The starting design was an 83-residue minibinder that sat against the E3 ubiquitin-protein ligase AIP2 of Camelina sativa, using mainly one helix and one strand.

Target sequence, possibly a single domain: MILLGKIKAEVLKNLNMETESCSICLENLVSGPKPCDFMTRMTCSHVFHGFCLFEWLKRKHTCPLCRTVL

Starting binder: SPPPVKAIPEVEEKNGKPVIRIKINSEGLDELQKIIMEENPKLQIPFIDIKIVAPGIFEMLPYGKFTREDAEKFVKKVKEVFS

This is the structural model for those sequences.
């Protein structure tokens, strides 16, 4: 989706996250494994594709990188 | 032992913005992911902050145009799937 991709790029610019990549798959945040996916950030400030994070959370219930547990 | 509760969603409001708070287990995460993937082509949400507020309790803070009405509709959809 060209419109959503443009919106995602603008959000990354506004959040000063233009150089970030998905912390799980290490790929570009704007484009991911699923069309029309959202980008996400957990409390620890690590960023992910929505699909990648949900797949991880099904298994681990913690942040993939910092293992923050509440 | 009581039957597992897969997801209990509710709409909250923080700083004038809607927040979706969900108590959820691993089986519920699978279905929630499916619901989000079905809905986002219409909602066009680019970014969601996810805050773990307690074990099994998340707050989802969508960025952009996500109104209280959108949140209530989403929560209603989740409740229908899990009821």
């Amino acid at each position: 989706m060209i419109l959503l991709g443009k919106i995602k790029a603008e959000v990354l610019k506004n959040l000063n996250m233009e150089t970030e990549s998905c912390s799980i798959c290490l790929e570009n945040l704007v484009s991911g494994p699923k069309p029309c996916d959202f980008m996400t950030r957990m409390t620890c400030s690590h960023v992910f594709h929505g699909f990648c994070l949900f797949e991880w959370l099904k298994r681990k219930h913690t942040c993939p990188l910092c293992r923050t547990v509440l | 032992s009581p039957p597992p509760v897969k997801a209990i969603p509710e709409v909250e409001e923080k700083n004038g913005k809607p927040v979706i708070r969900i108590k959820i287990n691993s089986e519920g995460l699978d279905e929630l992911q499916k619901i989000i993937m079905e809905e986002n082509p219409k909602l066009q949400i680019p970014f969601i902050d996810i805050k773990i507020v307690a074990p099994g309790i998340f707050e989802m803070l969508p960025y952009g145009k996500f109104t209280r009405e959108d949140a209530e509709k989403f929560v209603k959809k989740v409740k229908e799937v899990f009821s």

All structures and binding outcomes described here were computed, and none was measured.

On the binder's first helix, L29, L32, Q33 and I36 gathered around target F54, while D30 formed a salt bridge with target K58. Binder P46 and the third strand, through I48 and I50, made backbone hydrogen bonds along target M39, R41 and T43, and binder D49 paired with target R41. Each mutant was compared with the reference, meaning the best design up to that point.

## Mutant 1: Q33L

Q33L, in the first helix, left the modelled interaction about as strong as before and was not kept. Glutamine had hydrogen-bonded to target E55 and K58. Leucine lost those bonds but stayed against target F54 and reached target F38 and F51, suggesting an even trade of polar bonds for hydrophobic contact.

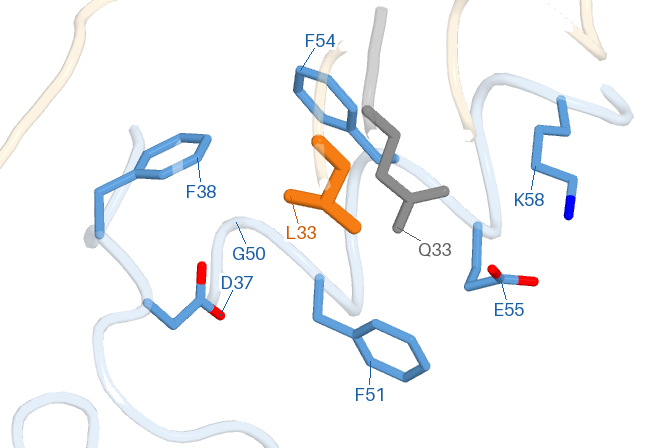
Q33L near target F38, F51, F54, E55 and K58, with the old side chain gray, the new one orange and target residues blue. Throughout, dashed lines are the polar contacts of just the one model drawn; the text follows the consensus of the predictions, so the two can differ.

## Mutant 2: N40R/Q44F

With N40R/Q44F, the modelled interaction got weaker. In the helix, arginine preserved the bond to the backbone of target C36 and added contacts with target L4, D37 and F38. In the following loop, Q44 had rested on target L4, whereas phenylalanine found no stable partner. An unburied ring may have been costly, but neither substitution was tested alone.

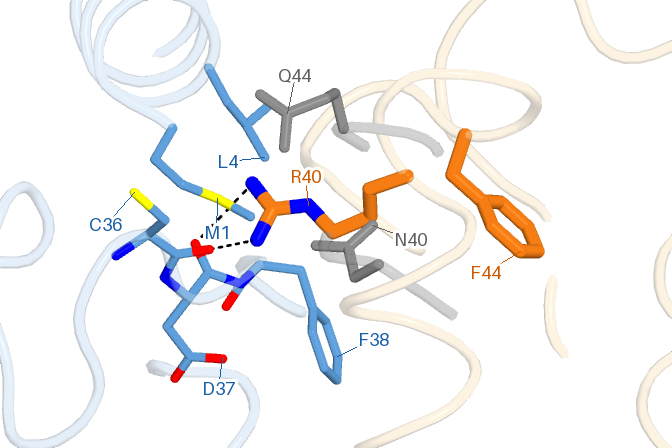
N40R/Q44F with target L4, C36, D37 and F38.

## Mutant 3: I48R/A54T

The third-strand pair I48R/A54T weakened the modelled interaction. Isoleucine had lain against target F38, with backbone bonds to target M39 and R41. Arginine lost these, met target V11 in a shifted pose and brought its positive charge near target R41, a plausible source of repulsion. Binder position 54 only grazed the target before and after.

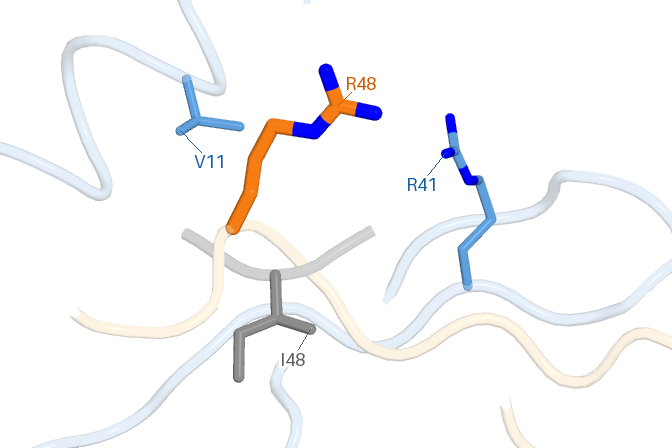
I48R with target V11 and R41, the old binder overlaid on the new pose.

## Mutant 4: F47L

F47L made no appreciable difference to the modelled interaction, so the reference stood. On the third strand, the smaller leucine retained target M39, T40 and R41 but no longer reached target V11, L15 or M17. The ring's extra reach apparently added little overall.

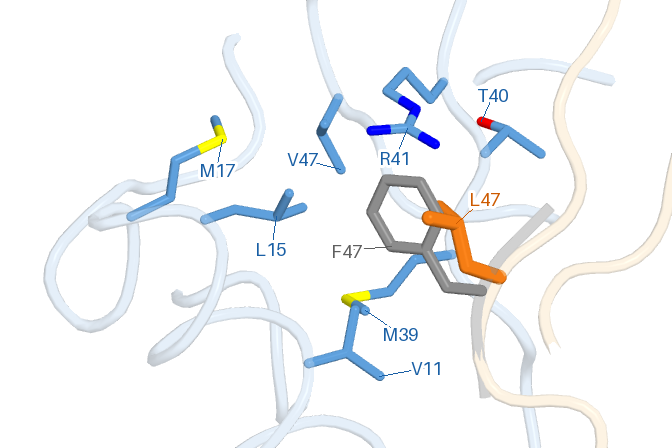
F47L among target V11, L15, M17, M39, T40 and R41.

## Mutant 5: I52V

The modelled interaction was essentially unchanged by I52V, which was not adopted. Shortening this third-strand side chain gave up target M42 but preserved contact with target L70, and the backbone gained a hydrogen bond to target T43. The loss and gain may have cancelled.

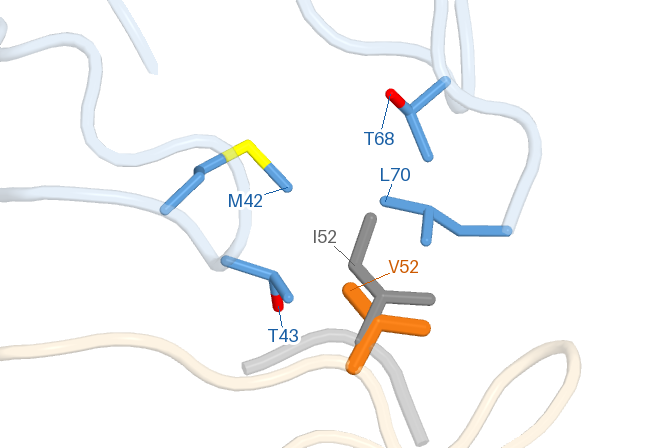
I52V beside target M42, T43 and L70.

## Mutant 6: Q33L/I52P

Q33L/I52P strengthened the modelled interaction and became the reference. Leucine again exchanged hydrogen bonds for the aromatic patch of target F38, F51 and F54. Proline kept contact with target M42 and let go of target L70.

Since Q33L alone had been neutral, the gain presumably needed proline, by itself or together with leucine. Proline restricts backbone motion and may have steadied the strand, though the contacts do not establish this.

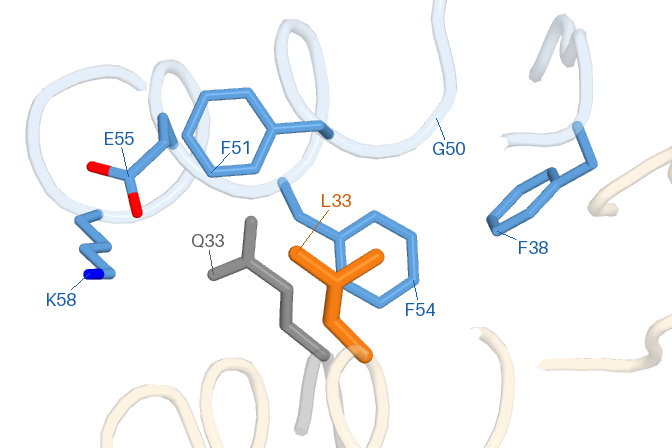
Q33L facing target F38, F51, F54, E55 and K58.

## Mutant 7: I48W/D49Q

The modelled interaction became much weaker with I48W/D49Q, and the binder could not be placed reliably. In the reference, I48 had contacted target F38 and D49 had formed a salt bridge with target R41. Tryptophan might crowd the paired strands, and glutamine lacks the complementary charge, but their separate effects remained unknown.

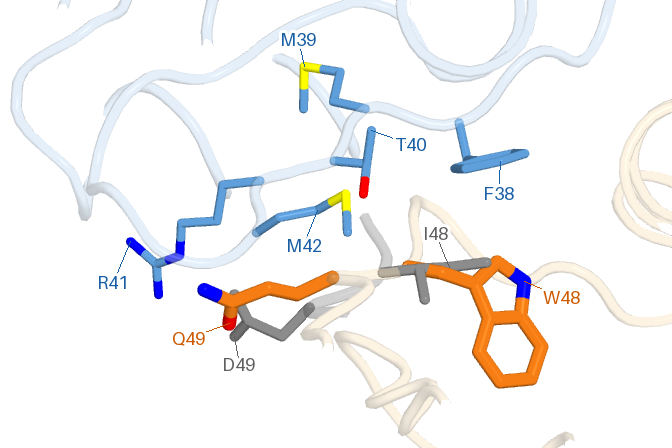
I48W/D49Q overlaid on the earlier pose, with target F38, M39, T40 and R41.

## Mutant 8: M60Y

M60Y gave a stronger modelled interaction and was carried forward. Methionine, on the fourth strand, had made no lasting contact with the target. Tyrosine reached target F54, probably helping the helix to bury that ring. Elsewhere, binder S26 gained a hydrogen bond to target H61 and binder L29 regained target L57, although binder I50 lost target F54.

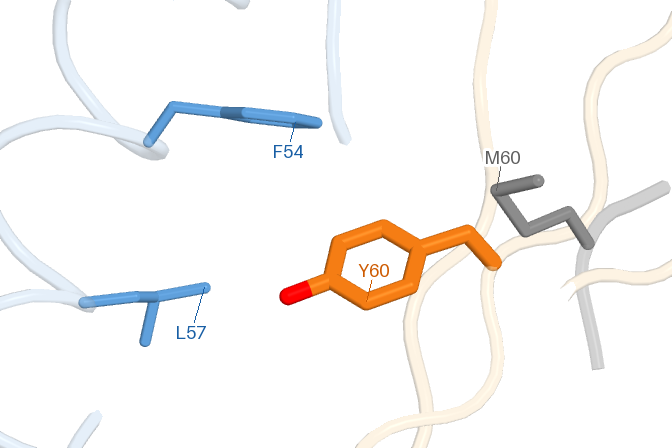
M60Y next to target F54 and L57.

## Mutant 9: L32H/F58W

L32H/F58W greatly weakened the modelled interaction and left no trustworthy pose. Helix residue L32 had covered target F54, and fourth-strand F58 had leaned on target H61. Histidine is more polar than leucine and tryptophan bulkier than phenylalanine, so either could have disturbed the fit.

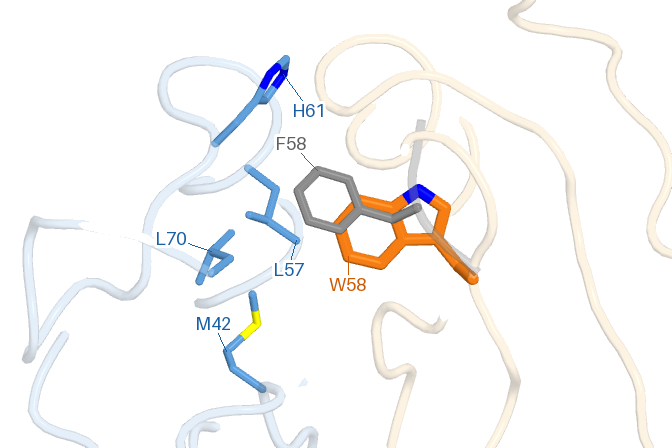
F58W overlaid on the earlier pose, with target M42, L57, H61 and L70.

## Mutant 10: S26M

With S26M, in the first helix, the modelled interaction was far weaker. Methionine touched target L57 and H61 but lost serine's hydrogen bond to the histidine. Binder L32 and I36 also came away from target F54, and binder L29 from target K58. The longer side chain seems to have unsettled packing along the helix.

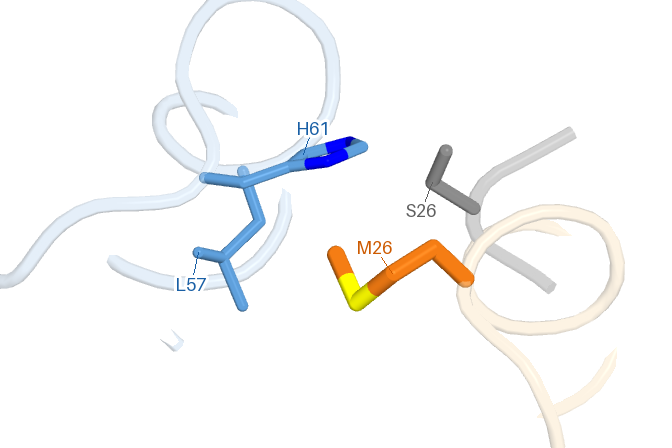
S26M beside target L57 and H61.

## Mutant 11: D30G/Q44N

A much weaker modelled interaction followed from D30G/Q44N. Glycine removed the salt bridge to target K58 and only brushed target F54 and L57. Asparagine, one carbon shorter than glutamine, lost the loop's hydrogen bond to the backbone of target L4. Both substitutions removed polar contacts, and this mutant alone could not divide the cost between them.

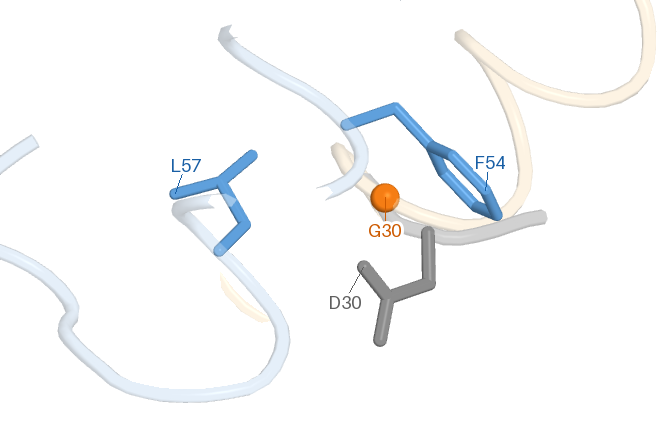
D30G with target F54 and L57, the old binder overlaid on the new pose.

## Mutant 12: P41L/I50M

P41L/I50M made the modelled interaction far weaker. In the helix, leucine contacted target C36 just as proline had. On the strand, methionine kept the backbone bond to target R41 but exchanged isoleucine's packing against target T40, M42, L53 and L57 for target F54. Branched isoleucine may fit that surface better, although losing proline could also have mattered.

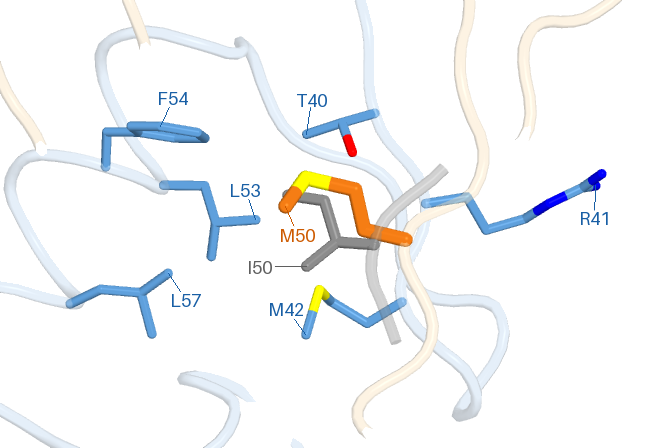
I50M among target T40, R41, M42, L53, F54 and L57.

## Mutant 13: P3S/F47L

The modelled interaction got stronger with P3S/F47L, and both substitutions entered the reference. Binder position 3, in a loop, had no persistent target contact as either residue. Leucine held target M39, T40 and R41 while giving up target V11, L15 and V47. F47L had been neutral in the starting design, and the contacts do not explain the gain here.

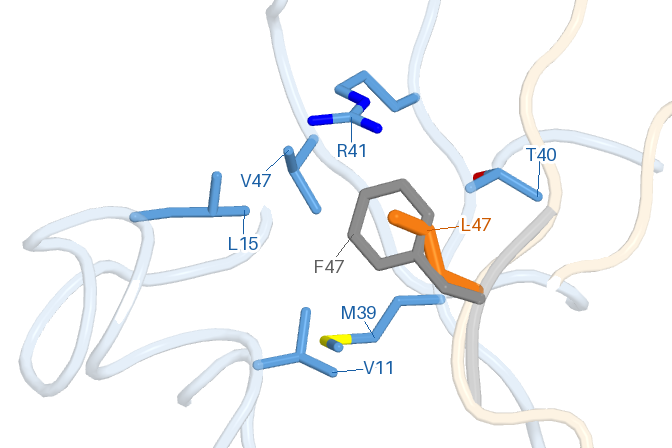
F47L with target V11, L15, M39, T40, R41 and V47.

## Mutant 14: L32W/G56Y

L32W/G56Y sharply weakened the modelled interaction. Tryptophan kept target F54 and added target F38, while the loop tyrosine only skimmed target L57 and H61. Meanwhile binder I36 lost target F54, and binder S26 lost its bond to target H61. Added bulk at either site may have displaced useful neighbours.

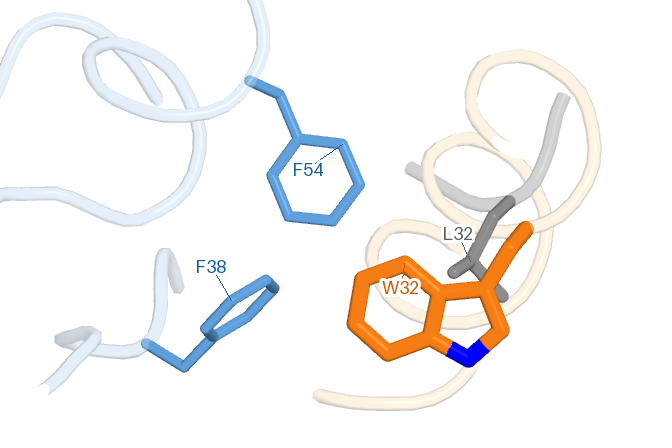
L32W against target F38 and F54.

## Mutant 15: E38K

E38K left the modelled interaction weaker. Neither side chain at this helix position made a steady contact with the target, yet binder M37 lost target D37, and binder S26 and N40 lost their hydrogen bonds to target H61 and C36. The charge reversal presumably acted indirectly, by a route the contacts do not reveal.

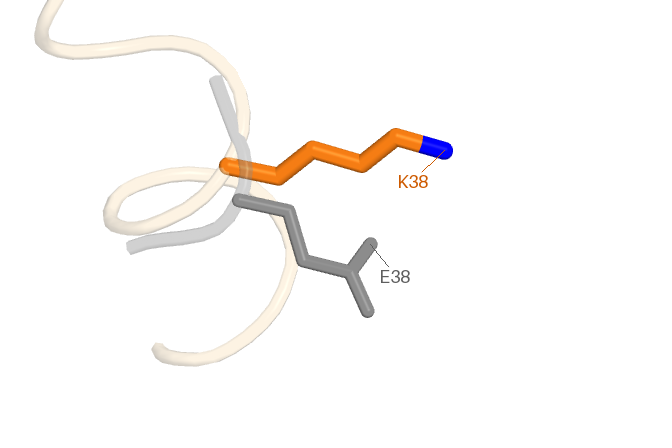
E38K, with no target residue near enough to be drawn.

## Mutant 16: D30G

On its own, D30G made the modelled interaction much weaker. Aspartate had paired with target K58 despite the nearby negative charge of target E55. Glycine scarcely reached the target, and binder L29 and L32 both lost target F54. The salt bridge may have held the helix in register, and glycine's flexibility may also have loosened it. A large loss therefore did not require Q44N.

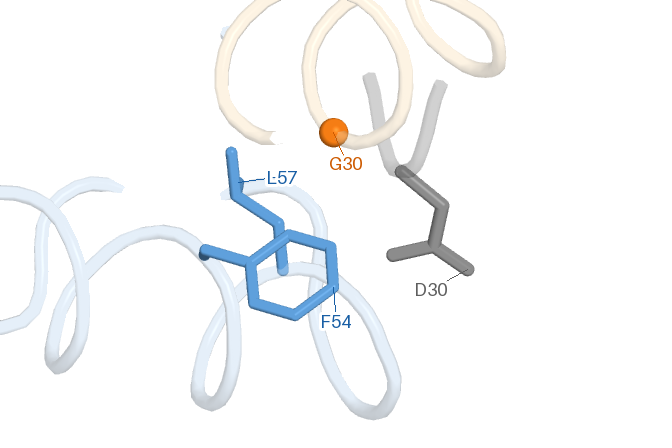
D30G near target F54 and L57, with the old binder superimposed on the new pose.

## Mutant 17: D30G/K51A

For D30G/K51A, the modelled interaction was again far weaker. The salt bridge to target K58 disappeared, and binder L29 left target F54 and K58. Strand position 51 barely met target T43 as either lysine or alanine. Given its effect alone, D30G was the likely cause.

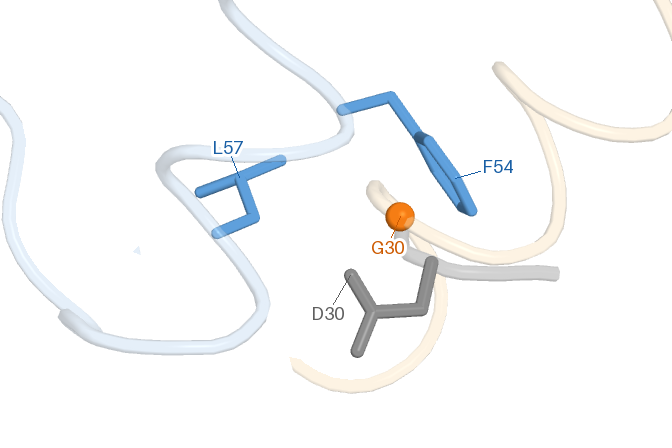
D30G and target F54 and L57, with the old binder placed on the new pose.

## Mutant 18: L29I/N40E

The helix pair L29I/N40E produced a much weaker modelled interaction. Isoleucine retained leucine's partners, target F54, L57 and K58. Glutamate replaced the bond to the backbone of target C36 with bonds to the backbone of target D37 and F38, and binder M37 lost both those residues. An acid beside target D37 could be unfavorable, as could a beta-branched residue in the helix, but neither was isolated.

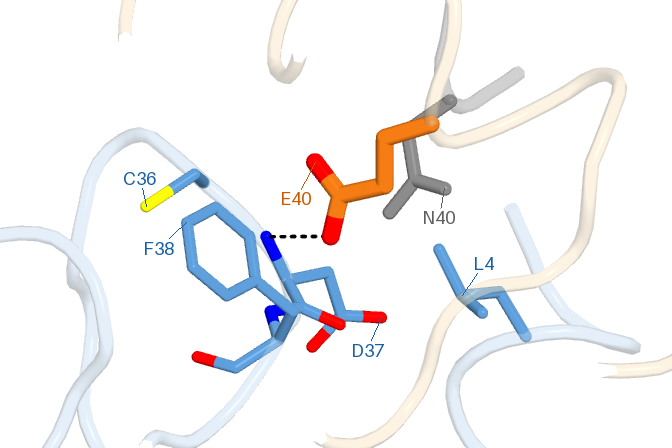
N40E with target L4, C36, D37 and F38.

## The resulting design

The best design was mutant 13, carrying P3S/Q33L/F47L/I52P/M60Y. Its modelled interaction was much stronger than that of the start, and its interface was predicted with confidence.

Final binder: SPSPVKAIPEVEEKNGKPVIRIKINSEGLDELLKIIMEENPKLQIPLIDIKPVAPGIFEYLPYGKFTREDAEKFVKKVKEVFS

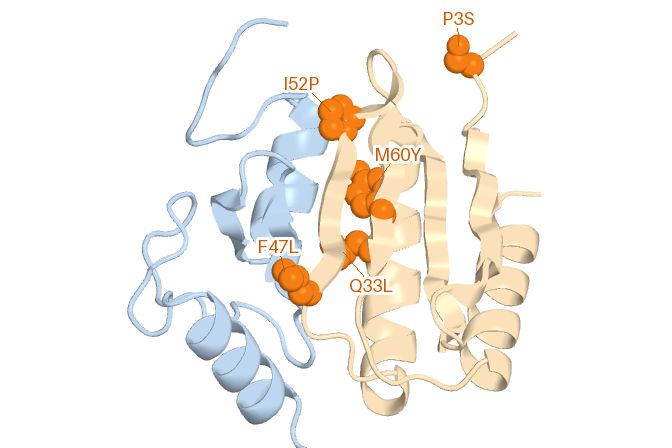
The final complex, with the target pale blue, the binder pale orange and side chains that differ from the start as orange spheres.

## What this target wants

The predictions favored hydrophobic cover for target F54 and its neighbours F38, F51 and L57. Binder L29, L32, L33 and I36 supplied this from the helix, joined by the aromatic Y60, the only substitution that helped when made alone. Around them, the favored polar residues were short: binder S26 for target H61, D30 for target K58, and N40 for the backbone of target C36.

Along the strand, the predictions favored backbone pairing with target M39 and R41, supported by branched hydrophobic residues at binder positions 48 and 50 and an acid at 49. Leucine sufficed at binder position 47, and proline at 52 helped in the company of L33.

The clearest things to avoid in the binder were glycine at 30, methionine at 26 and, less severely, lysine at 38. Mutants with bulkier or more polar residues at 32 or 48 also had weaker predicted binding, although each carried a second substitution. New contacts were often a poor bargain when they came at the cost of the helix's existing packing and polar bonds.